Biochemist: The target is a DUF1344 domain-containing protein from Chelativorans.

Target sequence: MRTLLGAVALLAISAAPGFAEQVTDVIEDMNERANTLKLQDGSEYILPETFSLDTVKVGDTVVITYEQGEGGQKIATEVQLQR

Starting antibody Fv, with VH and VL each numbered sequentially: VH: EVQLVESGGGLVQPGGSLRLSCSASGFTFSVSAMHWVRQVPGKGLVWISFTDGSGSKTAYADSVRGRFIISRDNAKNTLYLEMNNLRGEDTAVYYCARMQWTSSDWGQGTLVTVSS VL: DIQLTQSPDSLAVSLGERATINCKSSQSLFRSNINLDLLNWYQQRPGQPPRLLIHWASSRASGVPDRFSGSGFGTDFTLTITSLQAEDVAIYYCQQTLKLPYTFGQGTKLEIK

Backbone model:
Amino acid sequence: MRTLLGAVALLAISAAPGFAEQVTDVIEDMNERANTLKLQDGSEYILPETFSLDTVKVGDTVVITYEQGEGGQKIATEVQLQR
Amino acid sequence: EVQLVESGGGLVQPGGSLRLSCSASGFTFSVSAMHWVRQVPGKGLVWISFTDGSGSKTAYADSVRGRFIISRDNAKNTLYLEMNNLRGEDTAVYYCARMQWTSSDWGQGTLVTVSS
Amino acid sequence: DIQLTQSPDSLAVSLGERATINCKSSQSLFRSNINLDLLNWYQQRPGQPPRLLIHWASSRASGVPDRFSGSGFGTDFTLTITSLQAEDVAIYYCQQTLKLPYTFGQGTKLEIK
């Protein structure tokens, strides 16, 4: 039982992980209840539970690092305010 | 306002080919994943295919894999579905859709009829 | 593939009354990294494309009246329509977005009694 981890771990590492993609755009809308951000381009990101929406506002320019889930839905892993 | 308009449906013989188009407006098409969903008249919804904003990632339902090809032209804000080797079971209304976390946008659909 | 089974296949409900539609998934729809059940509810009125009503099992989409509500978790989900209105005559579908291929339930036809 204890020897199963090595092969599975190698296969998981060798799988092409979702490449982190970046976008820079203006926040169009925020939904604190849904924990989502919508950018001016119309795209919608679910945010990490650890991210505070208090640190940004509609109209801010942000750089979002994200991965795509099944079917291309976007999950943010990092949000940075751009001056 | 978001608009999606499908076209290219019609009557085709079994074994034939048809290409559907979906014209998009009211959002930035090039960053949006797009989907095709079909519905046999009087029946339920069946997901067919998706492509990501760049067109580099695609996926297909097993029933169409190898026969249908999803593609997009971001300069023209248009999504395509090339349908080859059509069968009677492919008769349906075909919708294009943008599926986001908290919203979805759908066209009105285009009817494809596969009949001898 | 994840199978979704709705019940009932059809129902008739008097105006102003409550309608309840169930959706059962062949596997859990919970995605732990975002702590959500990835189950949607759609309404399709005659001659129209589908309209998103509920996402994440229980959250109403924008513009959806509060008489529509969703509940459930894991494999068992429910759409409830209270104070039924004539415009609620439609076919209702659940959909999972946890894994490709996305799948829909077979639909539930709602009529006014």
């Amino acid at each position: 039982m204890r020897t199963l981890l090595g092969a599975v771990a190698l296969l998981a590492i060798s799988a092409a992980p979702g490449f982190a993609e970046q976008v820079t755009d203006v926040i169009e809308d925020m939904n604190e209840r849904a924990n989502t951000l919508k950018l001016q381009d119309g795209s919608e990101y679910i945010l990490p539970e650890t991210f505070s929406l208090d640190t940004v506002k509609v109209g801010d320019t942000v750089v979002i690092t994200y991965e795509q889930g099944e079917g291309g839905q976007k999950i943010a892993t990092e949000v940075q305010l751009q001056r | 306002e978001v608009q999606l308009v499908e076209s290219g449906g019609g009557l085709v013989q079994p074994g034939g080919s048809l290409r559907l188009s979906c014209s998009a407006s009211g959002f930035t098409f090039s960053v949006s994943a797009m989907h095709w969903v079909r519905q046999v008249p009087g029946k339920g919804l069946v997901w067919i295919s998706f492509t990501d904003g760049s067109g580099s990632k695609t996926a297909y339902a097993d029933s169409v894999r190898g026969r249908f090809i999803i593609s997009r032209d971001n300069a023209k804000n248009t999504l395509y579905l090339e349908m080859n080797n059509l069968r009677g079971e492919d008769t349906a209304v075909y919708y294009c859709a943008r599926m986001q976390w908290t919203s979805s946008d759908w066209g009105q659909g285009t009817l494809v009829t596969v009949s001898s | 593939d994840i199978q979704l089974t709705q019940s009932p296949d059809s129902l008739a409900v008097s105006l102003g009354e409550r309608a309840t539609i169930n959706c059962k998934s062949s596997q859990s729809l919970f995605r732990s990294n975002i702590n959500l059940d990835l189950l949607n509810w759609y309404q399709q009125r005659p001659g129209q494309p589908p309209r998103l009503l509920i996402h994440w099992a229980s959250s109403r989409a924008s513009g959806v009246p509060d008489r529509f509500s969703g509940s459930g978790f894991g494999t068992d989900f429910t759409l409830t329509i209270t104070s039924l209105q004539a415009e609620d005559v439609a076919i209702y579908y659940c959909q999972q977005t946890l894994k490709l291929p996305y799948t829909f339930g077979q639909g539930t036809k709602l009529e006014i009694k």

Structural biologist: All the structures and binding outcomes we discuss are computed, not measured.

Biochemist: VL Trp56, in CDR-L2, lies against target Ala34, Thr36 and Ile46. What does Trp56Tyr do?

Structural biologist: Predicted binding is essentially unchanged, so the starting design remains the parent, the best so far. Tyrosine loses Thr36 but hydrogen-bonds to the Ala34 backbone, perhaps an even trade.

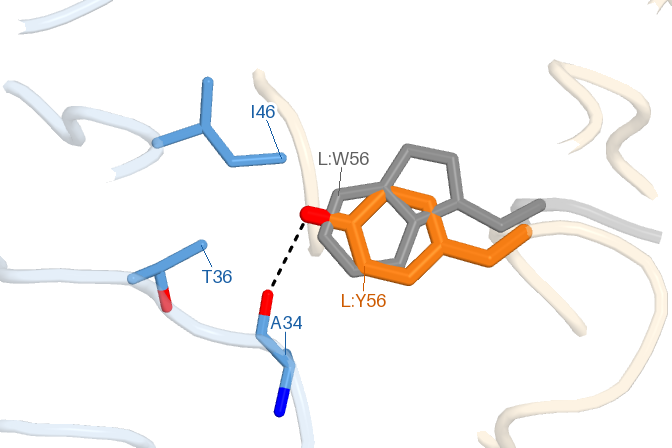
VL Trp56Tyr, with the old side chain gray, the new one orange, and target Ala34, Thr36 and Ile46 blue. The close-ups each come from a single predicted structure, whose polar contacts are dashed; the text follows the consensus of the predictions, so the two can differ.

Biochemist: And VH Asp52Asn, where the CDR-H2 aspartate grazes target Gln68?

Structural biologist: The modelled interaction gets weaker, and aspartate stays. Asparagine grazes the same residue, so the contacts don't explain the loss.

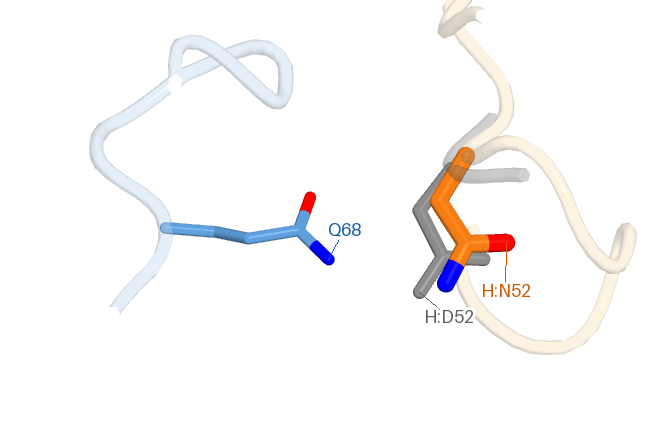
VH Asp52Asn beside target Gln68.

Biochemist: VL Arg31, in CDR-L1, brushes target Gly69 and Ile75. What about Arg31Leu?

Structural biologist: That design is predicted to bind much more weakly. Leucine finds no lasting contact, the binder shifts, and hydrogen bonds from VH to target Asp41 and Gly71 disappear. Arginine may help position the binder indirectly.

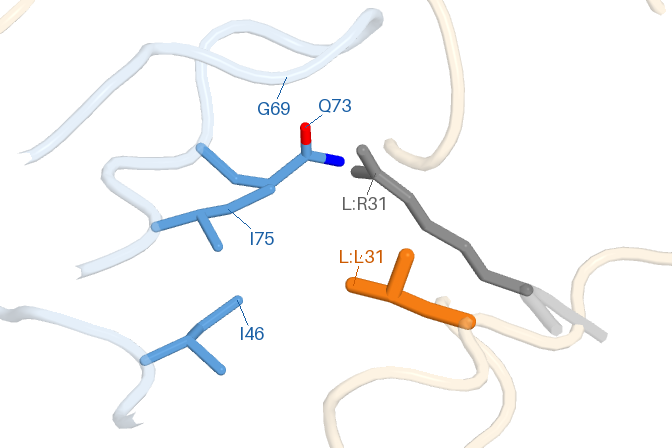
VL Arg31Leu with target Ile46, Gly69, Gln73 and Ile75.

Biochemist: What if VH Arg98Val and VL Leu98Val come together? These CDR3 residues lightly touch target Gly42 and Glu70, respectively.

Structural biologist: Predicted binding is reduced, and neither is kept. VH Val98 makes no stable contact. VL Val98 gains a backbone hydrogen bond with target Gly71, but VH His35 and Phe50 lose that glycine. Neither substitution can be blamed alone.

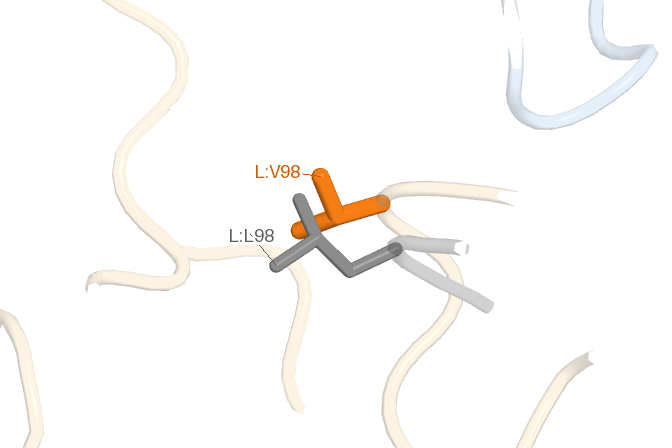
VL Leu98Val, with no target residue close enough to draw.

Biochemist: VH Trp101, in CDR-H3, nestles among target residues Glu44 to Ile46 and Gln73 to Ile75, hydrogen-bonding to Glu44 and Lys74. How does Trp101Tyr fare?

Structural biologist: The modelled interface deteriorates. The hydrogen bonds survive, but packing against target Glu44, Tyr45 and Ile75 goes. A single ring probably spans these two strands less fully than the indole.

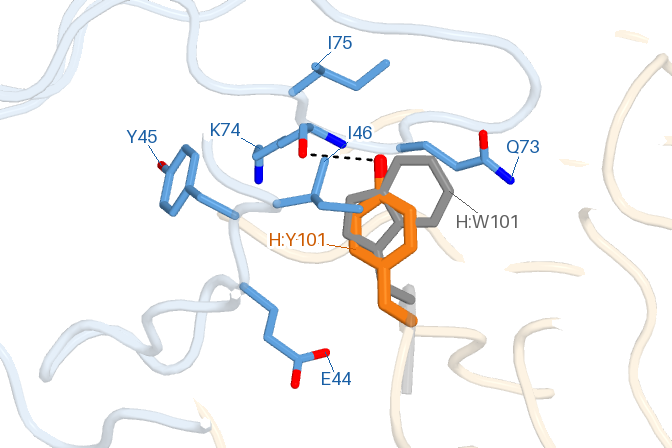
VH Trp101Tyr among target Glu44, Tyr45, Ile46, Gln73, Lys74 and Ile75.

Biochemist: And VH Trp101Asn with VH His35Gln? That CDR-H1 histidine rests on target Gly71 and hydrogen-bonds to its backbone.

Structural biologist: The pair is predicted to bind more weakly and is dropped. The binder moves, glutamine has no persistent contact, and asparagine holds only target Glu44 and Ile46. Lost aromatic packing is a plausible cause, though both substitutions may contribute.

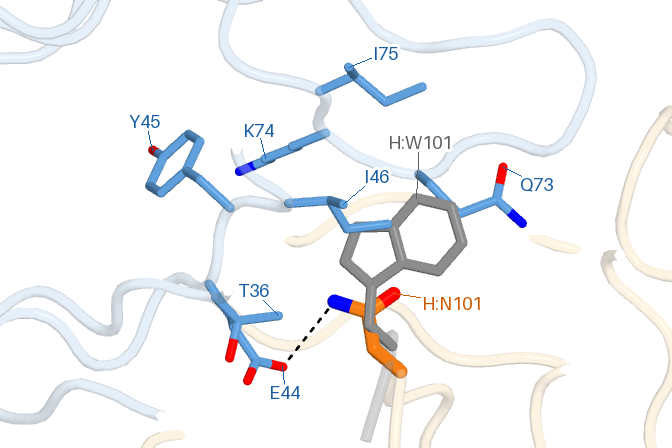
VH Trp101Asn with target residues including Glu44, Ile46 and Lys74.

Biochemist: VL Asn33, in CDR-L1, has no consistent target contact. What happens with Asn33Asp?

Structural biologist: Predicted binding is improved, and this becomes the parent. Aspartate just reaches target Ile75, which hardly explains the gain. Its charge might influence the loop's shape.

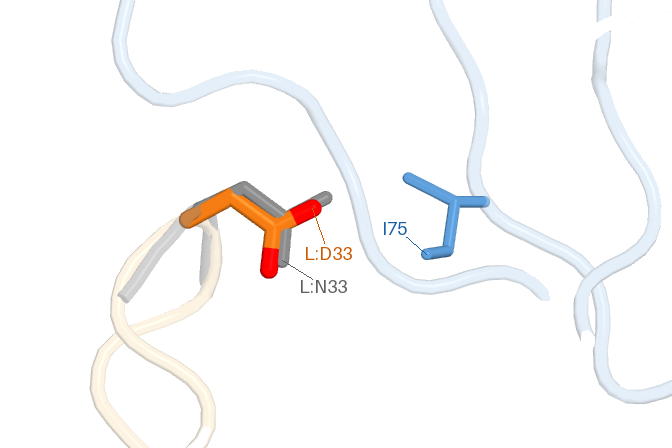
VL Asn33Asp near target Ile75.

Biochemist: Back at VL Trp56, over target Ala34, Thr36 and Ile46, what does Trp56Phe give?

Structural biologist: The modelled interaction gets stronger, so it joins VL Asn33Asp in the parent. Phenylalanine keeps target Ala34 and Ile46, while VH Thr28 gains a hydrogen bond to the target Asp41 backbone. A compact ring without tyrosine's hydroxyl may suit this nonpolar patch.

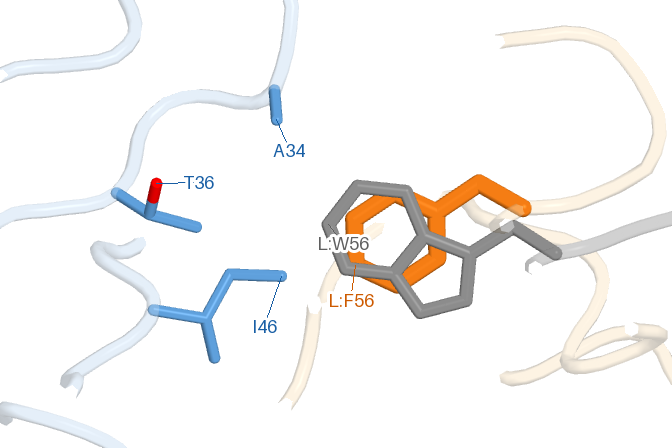
VL Trp56Phe with target Ala34, Thr36 and Ile46.

Biochemist: And replacing that ring against target Ala34 and Ile46, with VL Phe56Leu?

Structural biologist: Predicted binding is about the same, and phenylalanine stays. Leucine retains only Ala34, but VL Leu36 now covers target Ile46, possibly compensating.

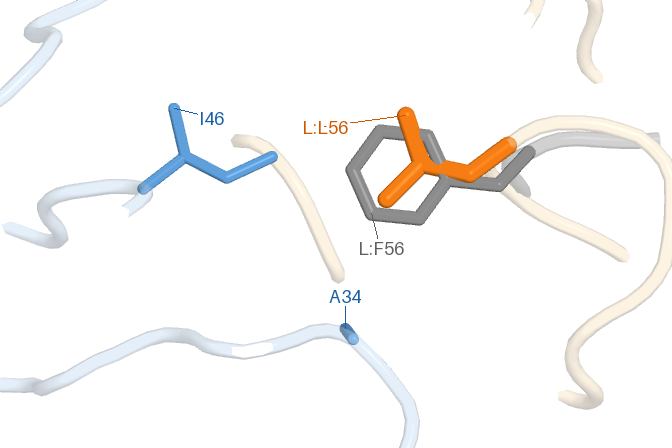
VL Phe56Leu beside target Ala34 and Ile46.

Biochemist: VH Ser103, in CDR-H3, skims target Lys38 and Glu44. What about Ser103Asn?

Structural biologist: The modelled interaction holds level, so serine remains. Asparagine only brushes Glu44, suggesting a peripheral position.

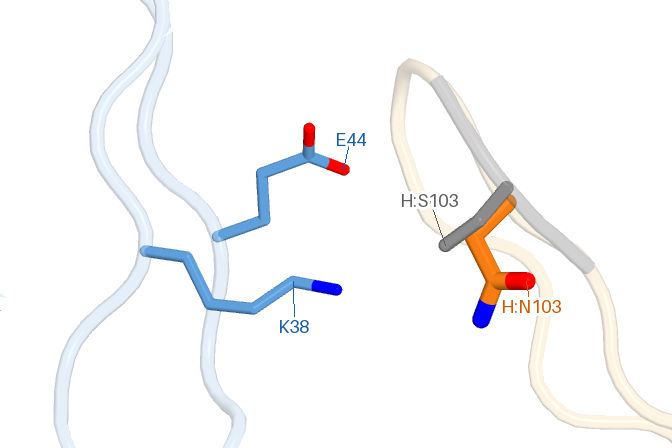
VH Ser103Asn near target Lys38 and Glu44.

Biochemist: What does VH Phe27Asp do in CDR-H1, where the ring just reaches target Asp41?

Structural biologist: It leaves predicted binding much as it was and isn't kept. Aspartate settles against target Gly42, but VH Thr28 loses a hydrogen bond and VH Arg98 approaches the similarly charged target Lys38. These effects may cancel.

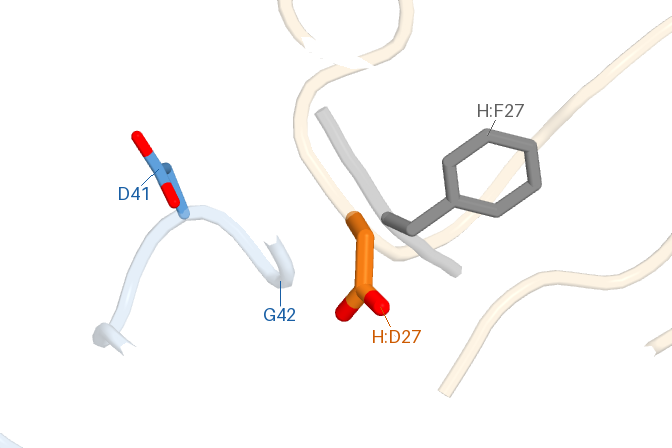
VH Phe27Asp with target Asp41 and Gly42.

Biochemist: VH Thr28, in CDR-H1, hydrogen-bonds to the target Asp41 backbone. What if Thr28Asn accompanies VH Trp101Tyr, at the position spanning two strands?

Structural biologist: The modelled interface deteriorates sharply. Asparagine keeps the backbone-to-backbone bond but loses the side-chain one, and tyrosine misses target Ile75. Tyrosine alone cost less, so both may matter, although that was in a different parent.

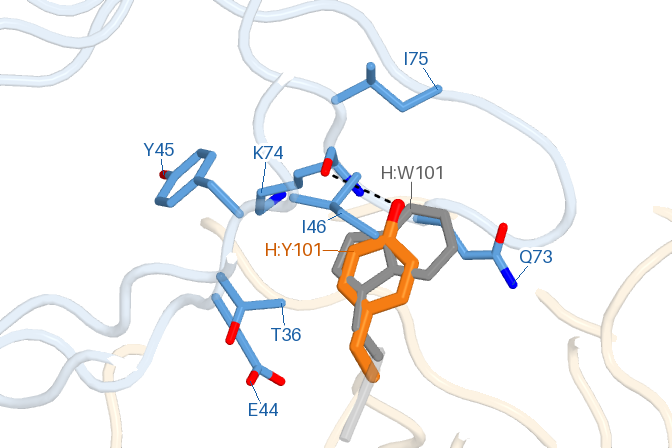
VH Trp101Tyr amid target residues including Glu44, Ile46 and Ile75.

Biochemist: How about VH Val31His with VL Leu36Phe, both in CDR1 loops? Valine contacts target Asp41 and bonds through its backbone to target Lys74, while leucine grazes target Ile46.

Structural biologist: This design is predicted to bind more tightly, and both substitutions enter the parent. Histidine adds a hydrogen bond to Asp41, phenylalanine covers target Ala34 and Ile46, and VH Trp101 gains target Thr36. The polar bond, the fuller packing or both could be responsible.

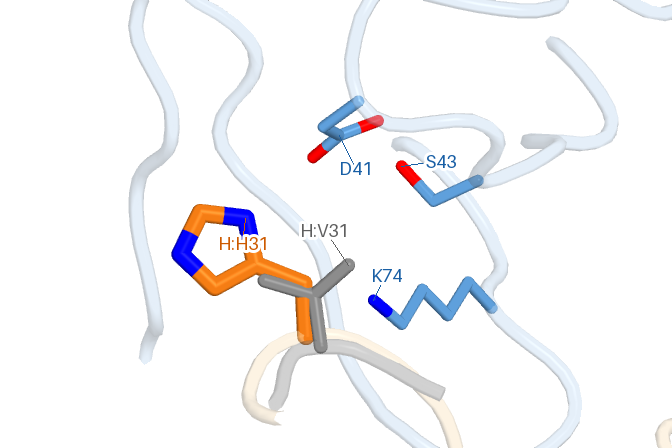
VH Val31His with target Asp41, Ser43 and Lys74.

Biochemist: And VH Phe27Arg with VH Thr102Lys? Phenylalanine skims target Asp41, and the CDR-H3 threonine hydrogen-bonds to target Glu44 through both backbone and side chain.

Structural biologist: Predicted binding is reduced, so the parent stands. Arginine forms a salt bridge with target Glu28 and lysine bonds to target Thr36, but threonine's hydroxyl bond is gone and VH Thr28 and His31 lose contacts with target Asp41. The new interactions apparently don't repay those losses.

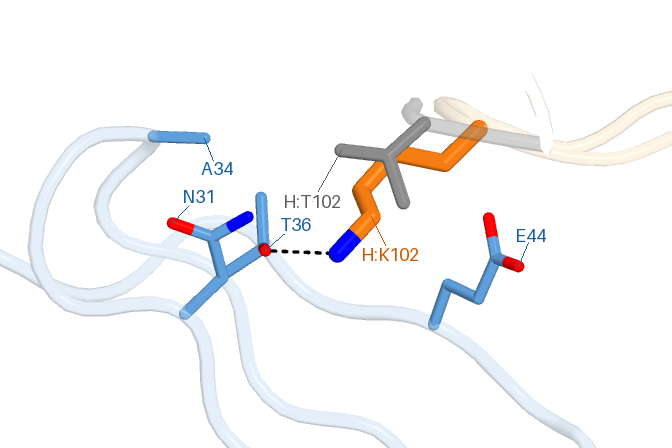
VH Thr102Lys with target Asn31, Ala34, Thr36 and Glu44.

Biochemist: VH Trp101 now touches target Thr36 as well as its two strands. What does Trp101Arg do?

Structural biologist: The modelled interaction gets far weaker. Arginine hydrogen-bonds to target Gln73, but its packing shrinks to that residue and target Ile46. A flexible, charged chain seems a poor replacement for a broad ring system.

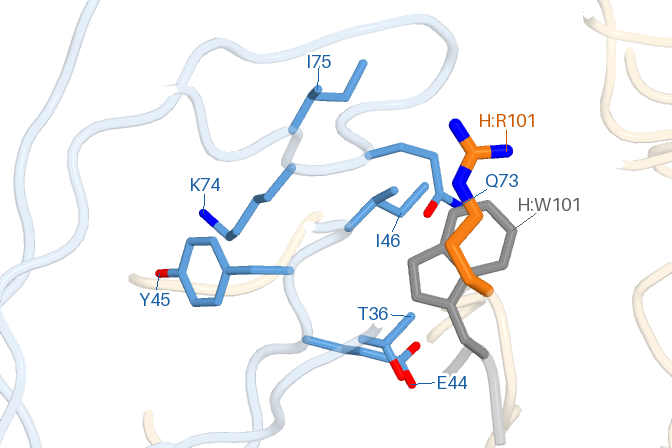
VH Trp101Arg with target residues including Thr36, Ile46 and Gln73.

Biochemist: The backbone of VL Thr97, in CDR-L3, hydrogen-bonds to target Gln73. What about Thr97Arg?

Structural biologist: It is predicted to bind more weakly. Arginine lies against Gln73 without that bond, and CDR-H3 loses packing with target Ser43 and Thr36, perhaps disturbed by the added bulk.

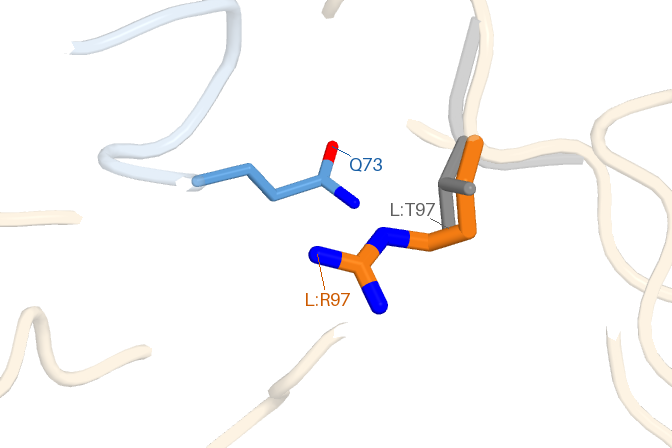
VL Thr97Arg near target Gln73, with the old binder laid onto the new pose.

Biochemist: And VL Thr97Asn, at the same contact with target Gln73?

Structural biologist: Predicted binding is practically unchanged, and threonine stays. Asparagine also loses the bond and only grazes Gln73, so arginine's penalty more likely reflects size or charge.

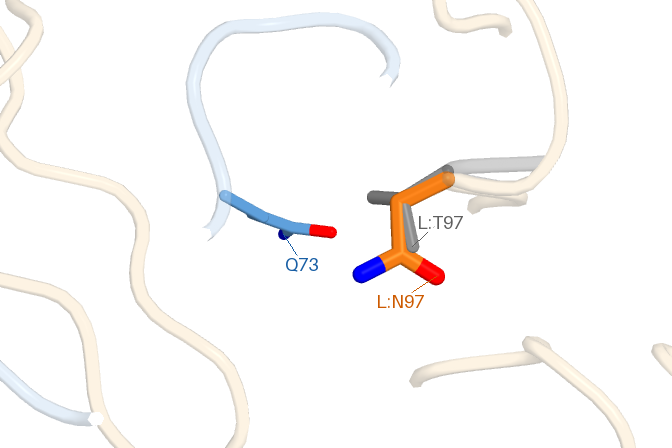
VL Thr97Asn beside target Gln73.

Biochemist: Which design comes out best overall?

Structural biologist: The one carrying VH Val31His and VL Asn33Asp, Leu36Phe and Trp56Phe. It is predicted to bind far more tightly than the start, with a confidently modelled interface.

Its sequence: VH: EVQLVESGGGLVQPGGSLRLSCSASGFTFSHSAMHWVRQVPGKGLVWISFTDGSGSKTAYADSVRGRFIISRDNAKNTLYLEMNNLRGEDTAVYYCARMQWTSSDWGQGTLVTVSS VL: DIQLTQSPDSLAVSLGERATINCKSSQSLFRSDINFDLLNWYQQRPGQPPRLLIHFASSRASGVPDRFSGSGFGTDFTLTITSLQAEDVAIYYCQQTLKLPYTFGQGTKLEIK

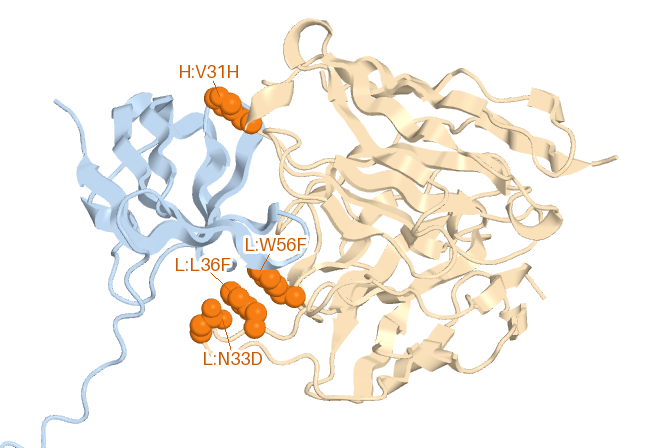
The final complex, with the target pale blue, the binder pale orange and side chains that differ from the start as orange spheres.

Biochemist: What does this target want from a binder?

Structural biologist: The predictions favor tryptophan at VH 101, spanning the target strands around Ile46 and Lys74, flanked by VH Gln100 and Thr102 as hydrogen-bond partners for target Glu44. In the best design, polar VH Thr28 and His31 hold target Asp41, while VH His35 and Phe50 and VL Leu100 and Tyr102 surround target Glu70 and Gly71.

The target's Ala34 and Ile46 patch appears to suit nonpolar side chains: phenylalanine at VL 56, where leucine does about as well, and at VL 36, though that gain can't be separated from VH His31. The predictions also favor VL Arg31, VL Asp33 and VH Asp52, so sparse contact doesn't make a charged residue dispensable. They argue against replacing VH Trp101, putting arginine at VL 97, or trading established hydrogen bonds for new contacts from long, charged side chains.